# Nanobody mutations at the surface of a YchJ family protein

The nanobody (VHH) covered a patch of strands and neighbouring loops on a YchJ family protein from Neptunomonas. This surface combined aromatic, aliphatic and glycine residues with charged side chains, and extended to the end of the target chain. All structures and binding outcomes described here were computed, and none was checked by experiment.

Target sequence: MLTTPSSDQHCPCGSGLLFDKCCKSYIEGAQLAPTAQALMRSRYTAFALGAVDYLIDTTAPSKRHADDHSVISEQVKNTQWCGLTIRQCKQGQAKDSTGEVEFDAYFIANGEAGVLHERSRFYKENNQWLYIDGDVSFDKE

Starting nanobody sequence: DVQLVESGGGLVQPGGSLRLSCAASESISSFHLMAWYRQGPGEQRELVAVIIRDGRINYADSVKGRFTISRDNAKNMVYLLMSNLRPEDTAVYYCNRRRSAPWGQGTQVTVSS

Co-folded model of the target and the binder:
Amino acid sequence: MLTTPSSDQHCPCGSGLLFDKCCKSYIEGAQLAPTAQALMRSRYTAFALGAVDYLIDTTAPSKRHADDHSVISEQVKNTQWCGLTIRQCKQGQAKDSTGEVEFDAYFIANGEAGVLHERSRFYKENNQWLYIDGDVSFDKE
Amino acid sequence: DVQLVESGGGLVQPGGSLRLSCAASESISSFHLMAWYRQGPGEQRELVAVIIRDGRINYADSVKGRFTISRDNAKNMVYLLMSNLRPEDTAVYYCNRRRSAPWGQGTQVTVSS
């Protein structure tokens, strides 16, 4: 089930900010995420809210596939995201051209709670941060 | 690995309350999450409640407002406080710390009509 937070609800990414003051403007296309971490938080929020086009549009073009919309839509339908913790950022600031964000994302899928750990890689092209790929593991300590 | 032992189940009348306990053999303060599941007669196991390391909690819709998950890191315990119990809450209840971890024996809760 996909839920869009109201303007007075906290952002799903767990920043502590209201959605309107955090990820909304990035997902709606009003502003570009200024750092790799901001992009990563906004992509997490997009997964939680079902903003599939945003996920495609913020993926490096070389990593896109023709069936991305249907594949990502199915992932969104089958996964409930329920928490995000940033572990570490390497580079990825506004002046950088590359960055990494390491995080834990908590989820419920197929009636089971789990945790995804990822060290995600990002680059900036034409003032836009884009997701490349990451080292993903599930349910690690 | 880590052993989790469920207890606190029993027979209760509708509208009653029970507190289930999950005792861990090691410190739980570093676990990513702790969750309660249940499996009723002839049913598949379903998630009831989860608490993640930073304290955020998620409940199944069927138990929201009636069940409360909590943890006590000092005692290495996770609890499920069940209130206003219904016959459909009858199940074996299990705690678990990740999807791939072994299941324990569980604790039986029976709500008699």
């Amino acid at each position: 089930m996909l839920t869009t937070p109201s303007s007075d609800q906290h952002c799903p990414c767990g920043s502590g900010l209201l959605f309107d003051k955090c990820c909304k403007s990035y997902i709606e296309g009003a502003q570009l995420a200024p750092t790799a971490q901001a992009l990563m938080r906004s992509r997490y929020t997009a997964f939680a809210l079902g903003a599939v086009d945003y996920l495609i549009d913020t993926t490096a073009p070389s990593k896109r596939h023709a069936d991305d919309h249907s594949v990502i839509s199915e992932q969104v339908k089958n996964t409930q995201w329920c928490g995000l913790t940033i572990r570490q950022c390497k580079q990825g600031q506004a002046k950088d051209s590359t960055g990494e964000v390491e995080f834990d994302a908590y989820f419920i899928a197929n009636g089971e709670a789990g945790v995804l750990h990822e060290r995600s890689r990002f680059y900036k092209e034409n003032n836009q941060w884009l997701y490349i790929d990451g080292d993903v593991s599930f349910d690690k300590e | 690995d880590v052993q989790l032992v469920e207890s606190g189940g029993g027979l209760v009348q509708p509208g009653g309350s029970l507190r289930l306990s999950c005792a861990a053999s090691e410190s739980i303060s570093s676990f990513h999450l702790m969750a309660w599941y249940r499996q009723g007669p002839g049913e598949q196991r379903e998630l009831v409640a989860v608490i993640i390391r930073d304290g955020r909690i998620n409940y199944a819709d069927s138990v929201k407002g009636r069940f409360t998950i909590s943890r006590d890191n000092a005692k290495n315990m996770v609890y499920l406080l069940m209130s206003n119990l219904r016959p459909e809450d009858t199940a074996v209840y299990y705690c678990n710390r990740r999807r791939s971890a072994p299941w324990g024996q569980g604790t039986q809760v029976t709500v008699s009509s």

Residues were numbered sequentially along each chain, not by an antibody scheme. A script chose the mutations, and each variant was built from and compared with the incumbent, the best design up to that point. Mutated residues always belonged to the binder.

1. With Arg99Tyr/Ser100Ile, the binder was expected to bind far less tightly. In the starting design, Arg99 of CDR3 lay against target Phe107, Glu112, Ala113 and Gly114 and formed a salt bridge with Asp139, whereas Ser100 made no persistent contact. The variant could not be placed reliably on the target. Loss of the arginine was the likelier cause, although the two mutations were not separated.

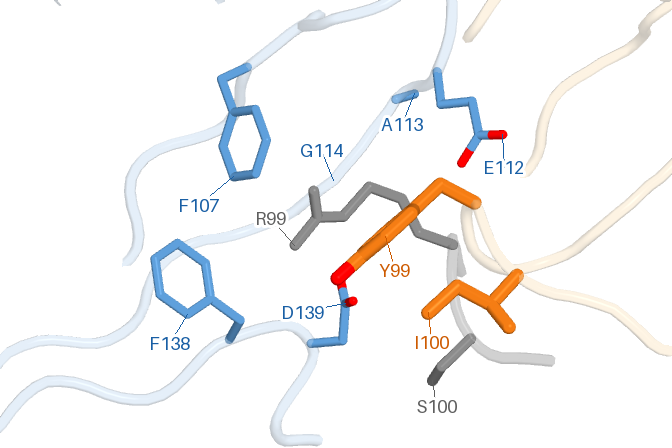
Arg99Tyr/Ser100Ile is shown near target Phe107, Glu112, Ala113, Gly114 and Asp139, with old side chains in gray, new ones in orange and target residues in blue. In every panel, a dashed line is a polar contact in that particular model; the description keeps to bonds found in a majority of the models.

2. The Asn58Thr substitution enhanced predicted affinity for the target. Asn58 of CDR2 had hydrogen-bonded to target Gln80 and touched Ile108. Threonine gave up that bond but rested against both Cys82 and Ile108, while framework Leu47 lost contact with target Ala113. A branched side chain bearing a methyl group probably suited this nonpolar spot better than an amide. The variant became the incumbent.

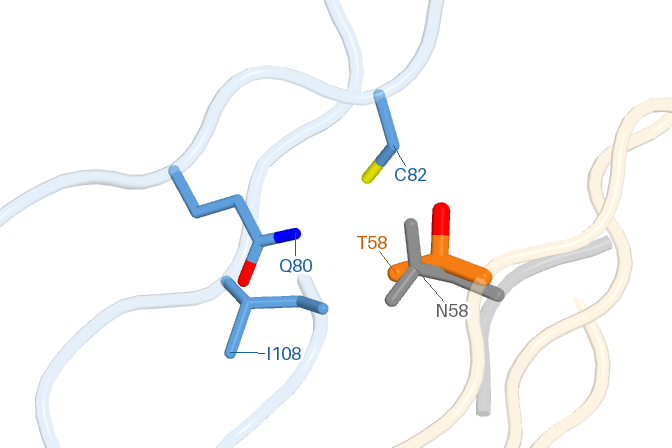
Asn58Thr is shown with target Gln80, Cys82 and Ile108.

3. The Ser30Arg/His32Lys variant was modelled as a stronger binder than the incumbent. In CDR1, Lys32 lost the histidine's hydrogen bond to target Tyr106 but kept the contacts with Tyr106, Val115 and Glu141 and the bond to the Lys140 backbone. It also formed a salt bridge with Asp104, despite the like charge of target Arg87 nearby. Arg30 only grazed Glu141, where serine had made no lasting contact. The salt bridge was a plausible source of the gain, but neither mutation was tested alone. Both were carried forward with Thr58 in the new incumbent.

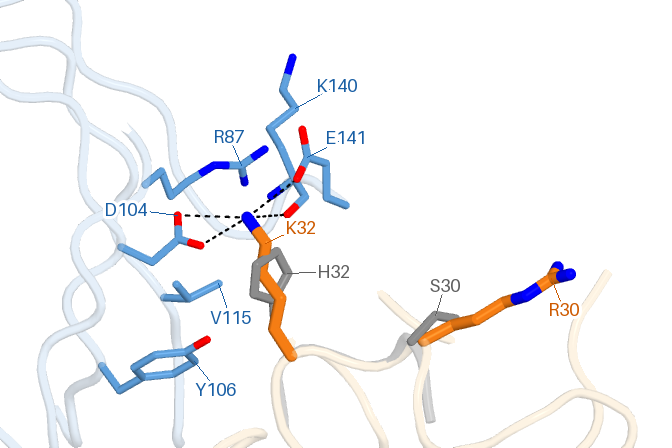
Ser30Arg/His32Lys is shown with target Arg87, Asp104, Tyr106, Val115, Lys140 and Glu141.

4. With Arg53Pro/Ser100Asp, the binder was expected to bind about as tightly as before. Arg53 of CDR2 had only brushed target Tyr106. Proline sat more closely against that ring, and binder Ile52 gained contact with target Gly83. Position 100 stayed clear of the target as either serine or aspartate. These small changes brought no evident benefit, and the incumbent was retained.

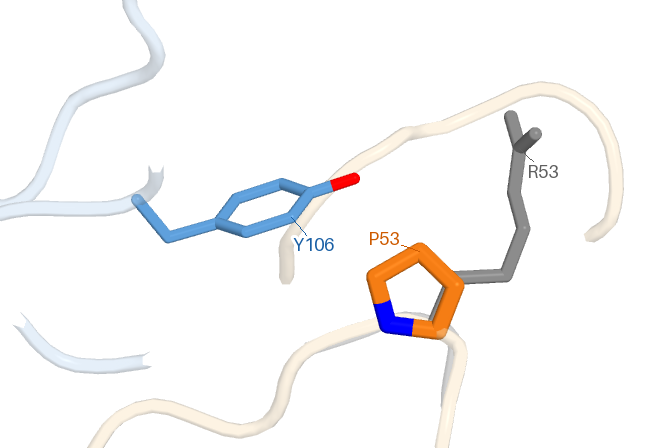
Arg53Pro is shown with target Tyr106.

5. The Arg56Asp/Arg99Trp substitutions greatly reduced predicted affinity. Arg56 of CDR2 had rested on target Gly83, and Arg99 had spanned the surface from Phe107 to Asp139. No dependable binding mode was found for the variant. Tryptophan could not replace the salt bridge to Asp139, and aspartate both shortened position 56 and reversed its charge, so either mutation or both could have been responsible.

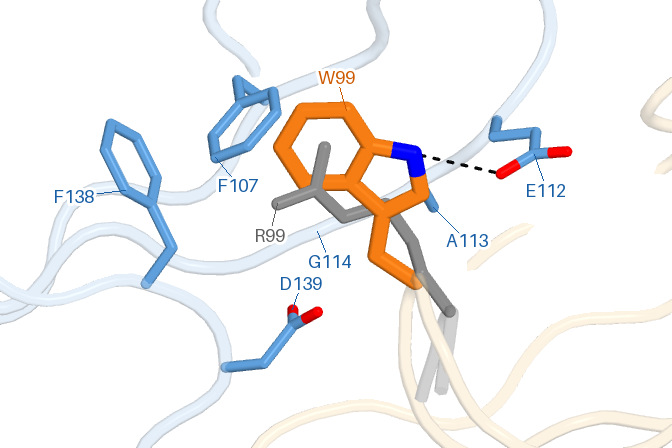
Arg99Trp is shown with target Phe107, Glu112, Ala113, Gly114, Phe138 and Asp139.

6. The Arg53Val variant was predicted to be neither stronger nor weaker than the incumbent. Valine made glancing contact with target Thr85 and Tyr106, much as arginine had with Tyr106, and binder Leu33 gained contact with target Val115. Position 53 appeared to be peripheral, needing neither length nor charge. The mutation was not kept.

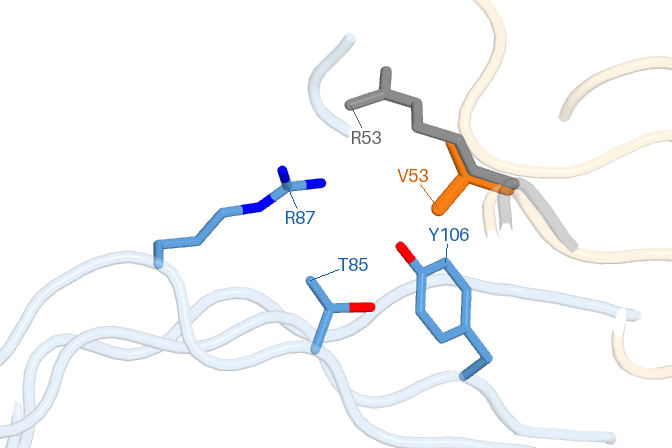
Arg53Val is shown with target Thr85, Arg87 and Tyr106.

7. With Thr58Ala, the binder was expected to bind much less tightly. Alanine scarcely reached target Cys82 and Ile108, both of which threonine had engaged. Together with the asparagine result, this suggested that the site needed enough bulk to fill it, and that nonpolar character alone was insufficient.

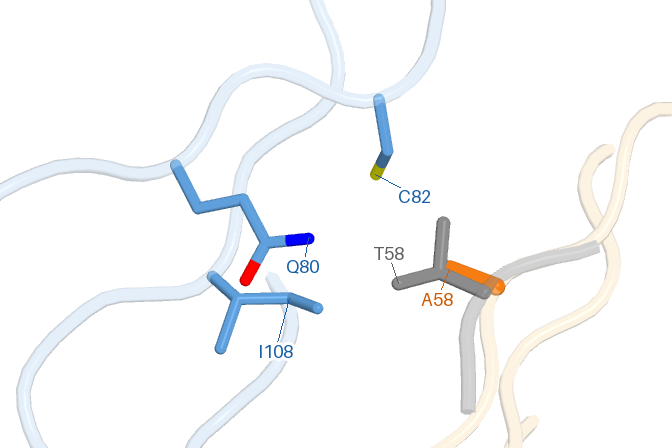
Thr58Ala is shown with target Gln80, Cys82 and Ile108.

8. The Arg53Pro/Ile57Thr substitutions were roughly neutral with respect to predicted affinity. Proline again settled against target Tyr106, while position 57 of CDR2 made no consistent contact before or after mutation. Binder Leu33 and Ile52 gained contacts with target Val115 and Gly83, respectively, but binder Lys32 lost its contact with Tyr106. These shifts may have offset one another, and the incumbent stood.

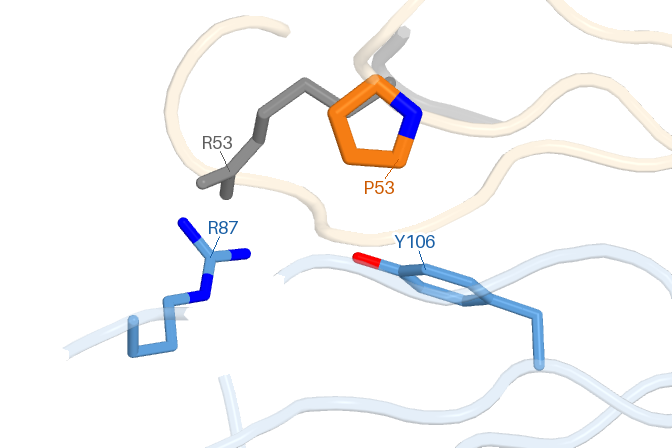
Arg53Pro is shown with target Arg87 and Tyr106.

9. The Lys32Tyr/Ala101Gly variant was computed to be a weaker binder than the incumbent. The nanobody adopted a different pose, in which Tyr32 hydrogen-bonded to target Thr4 and lay against Ile27, Leu49, Gly50 and Ala51, in place of the lysine's contacts around Asp104. Position 101 of CDR3 had no stable contact in either design. Losing the lysine may have loosened the original pose, although a glycine effect on the loop could not be excluded.

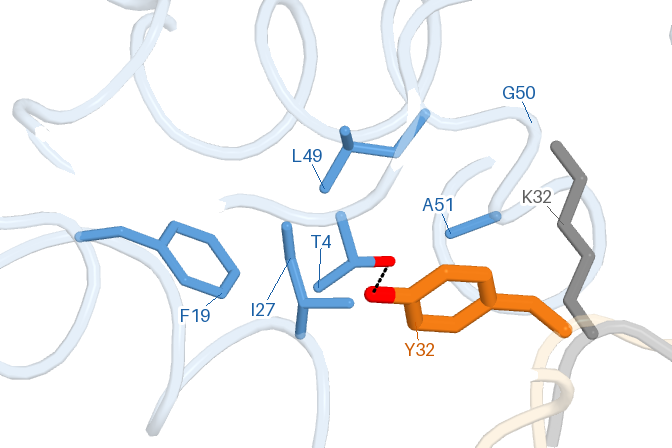
Lys32Tyr is shown with target Thr4, Ile27, Leu49, Gly50 and Ala51, with the old binder laid onto the new pose.

10. With Arg99Thr, the binder was expected to bind less tightly. Threonine touched and hydrogen-bonded to target Glu112 but lost the contacts with Phe107, Ala113 and Gly114 and the salt bridge with Asp139. Binder Lys32 also lost its bond to the target Lys140 backbone, and framework Tyr37 lost contact with Glu112. This single mutation showed that Arg99 mattered in its own right, presumably through both its reach and its charge.

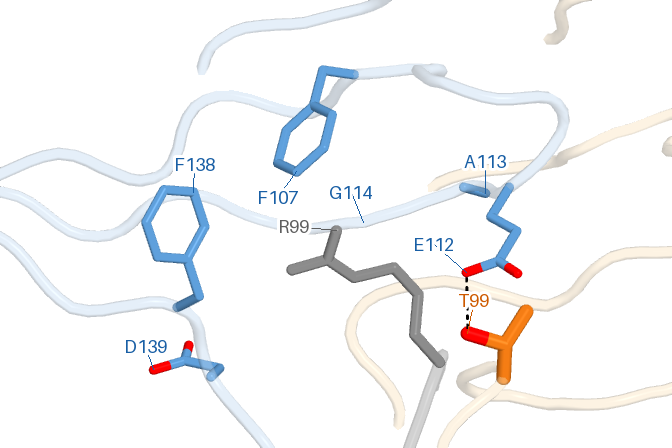
Arg99Thr is shown with target Phe107, Glu112, Ala113, Gly114, Phe138 and Asp139.

11. The Lys32Gly substitution reduced predicted affinity. Glycine retained only faint contact with target Tyr106 and Glu141, losing the Asp104 salt bridge and the bond to the Lys140 backbone. Binder Ile52 gained contact with target Gly83, and Arg99 formed a backbone-to-backbone hydrogen bond with target Ala113, but these did not compensate. The lysine side chain thus appeared to contribute directly, though its length and charge were not distinguished.

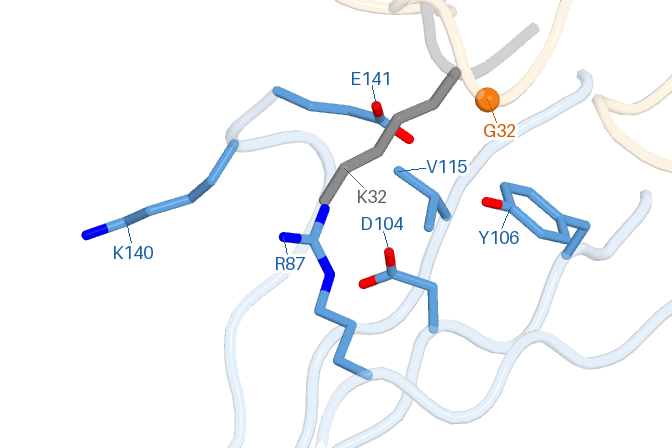
Lys32Gly is shown with target Arg87, Asp104, Tyr106, Val115, Lys140 and Glu141.

12. The Leu33Thr variant was predicted to be a far weaker binder than the incumbent. Leu33 of CDR1 had covered target Tyr106, Ala113 and Gly114, and with threonine there the complex could not be modelled with confidence. The shorter, more polar side chain probably left this nonpolar patch poorly covered.

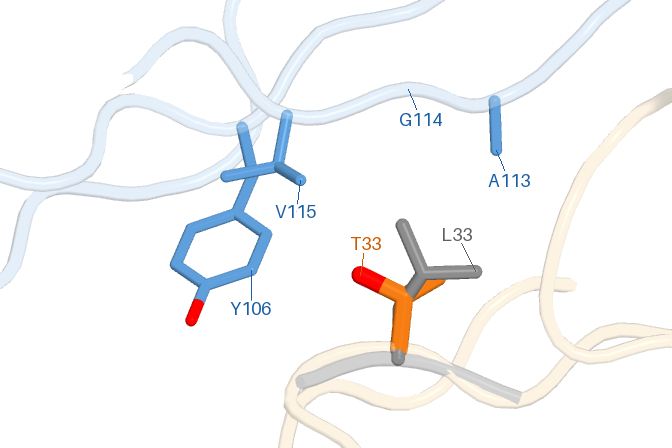
Leu33Thr is shown with target Tyr106, Ala113, Gly114 and Val115, with the variant laid onto the earlier design's pose.

13. With Arg56Glu, the binder was expected to bind far less tightly. Arginine had lain against target Gly83, whereas glutamate only skimmed Gly14, Cys82 and Gly83. A new hydrogen bond between binder Asp54 and target Thr85 did not make up the difference. Poorer coverage of the exposed glycine or the reversed charge may have contributed, but the contacts did not explain the size of the loss.

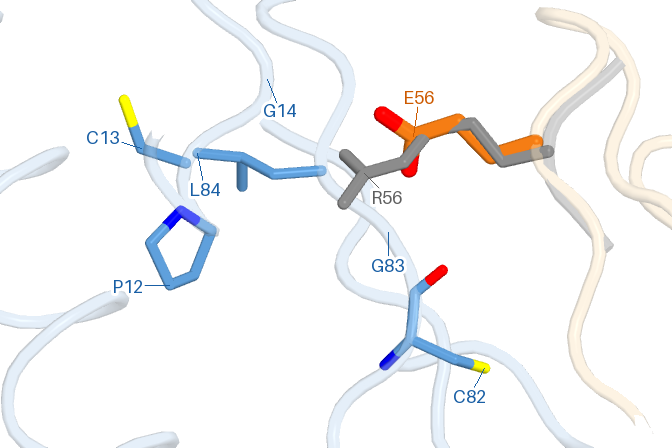
Arg56Glu is shown with target Pro12, Cys13, Gly14, Cys82, Gly83 and Leu84.

14. The Arg98His substitution lowered predicted affinity. Arg98 of CDR3 had lain alongside target Glu141, and histidine instead hydrogen-bonded to that residue and touched Asp139. Neighbouring Arg99 gained a backbone hydrogen bond with target Ala113 but lost its packing against Ala113 and Gly114. The cost may therefore have been indirect, arising from disturbance of Arg99.

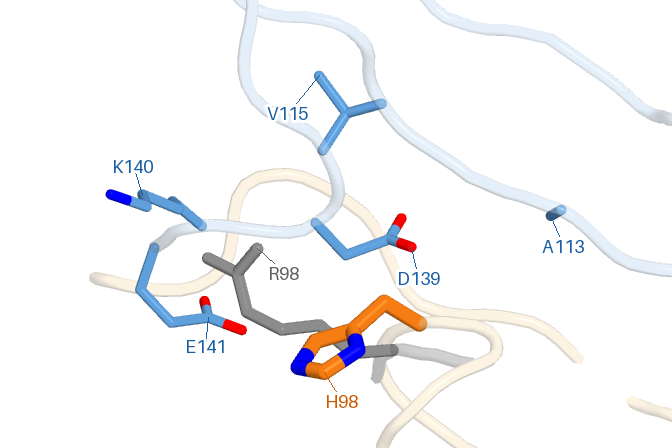
Arg98His is shown with target Ala113, Val115, Asp139, Lys140 and Glu141.

15. The Arg98Leu variant was modelled as about equal to the incumbent in binding strength. Leucine rested against target Asp139 and Glu141, with no change in contacts elsewhere. A positive charge at position 98 thus seemed dispensable despite the acidic surroundings, consistent with the idea that histidine had acted through its neighbour. The incumbent was retained.

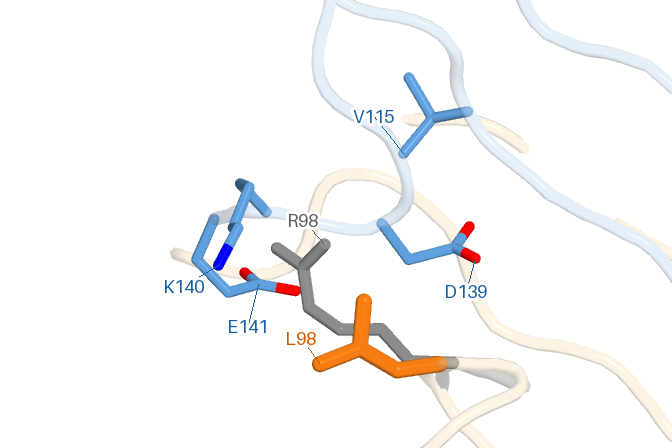
Arg98Leu is shown with target Val115, Asp139, Lys140 and Glu141.

16. With Arg56Tyr/Arg99Ala, the binder was expected to bind much less tightly. Tyrosine preserved the contact with target Gly83, but alanine reached only Glu112 and lost the Asp139 salt bridge. Binder Leu47 regained contact with target Ala113, and binder Asp54 hydrogen-bonded to target Thr85. Truncation of Arg99 probably accounted for at least part of the loss, leaving the effect of Tyr56 unresolved.

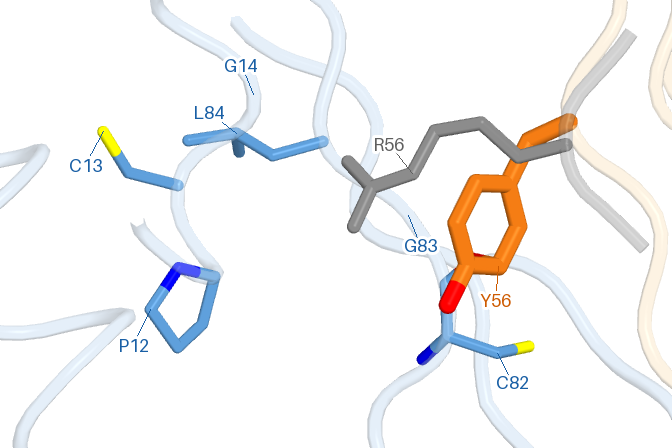
Arg56Tyr is shown with target Pro12, Cys13, Gly14, Cys82, Gly83 and Leu84.

The best design overall was variant 3, carrying Ser30Arg/His32Lys/Asn58Thr. Its interface was modelled with confidence, and it was predicted to bind far more strongly than the starting nanobody.

Final nanobody sequence: DVQLVESGGGLVQPGGSLRLSCAASESISRFKLMAWYRQGPGEQRELVAVIIRDGRITYADSVKGRFTISRDNAKNMVYLLMSNLRPEDTAVYYCNRRRSAPWGQGTQVTVSS

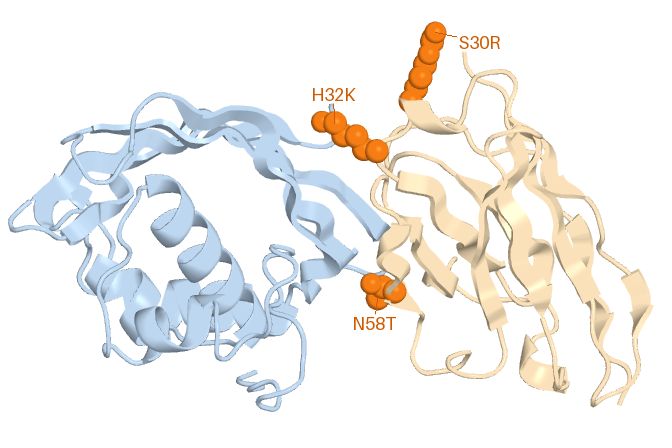
The whole final complex is shown with the target in pale blue, the binder in pale orange and the side chains that differ from the start as orange spheres.

Taken together, the predictions favored a binder that covered the target's nonpolar strand surface and reached the acidic residues beside it with long, basic side chains. Binder Arg99 lay across target Phe107 and Glu112 to Gly114 and paired with Asp139, while binder Lys32 paired with target Asp104. Between these sites, the models favored a hydrophobic leucine at position 33 over target Tyr106, Ala113 and Gly114. They also preferred a compact, branched threonine at 58 against target Cys82 and Ile108, and arginine at 56 over target Gly83. Binder Tyr37, Leu47, Val50 and Ile52 completed the interface but were not varied.

Position 53 tolerated proline or valine and position 98 tolerated leucine, while changes at the non-contacting positions 57 and 100 appeared in neutral variants. The predictions disfavored every variant that replaced Arg99 or Lys32, as well as threonine at 33, alanine at 58, a negative charge at 56 and histidine at 98.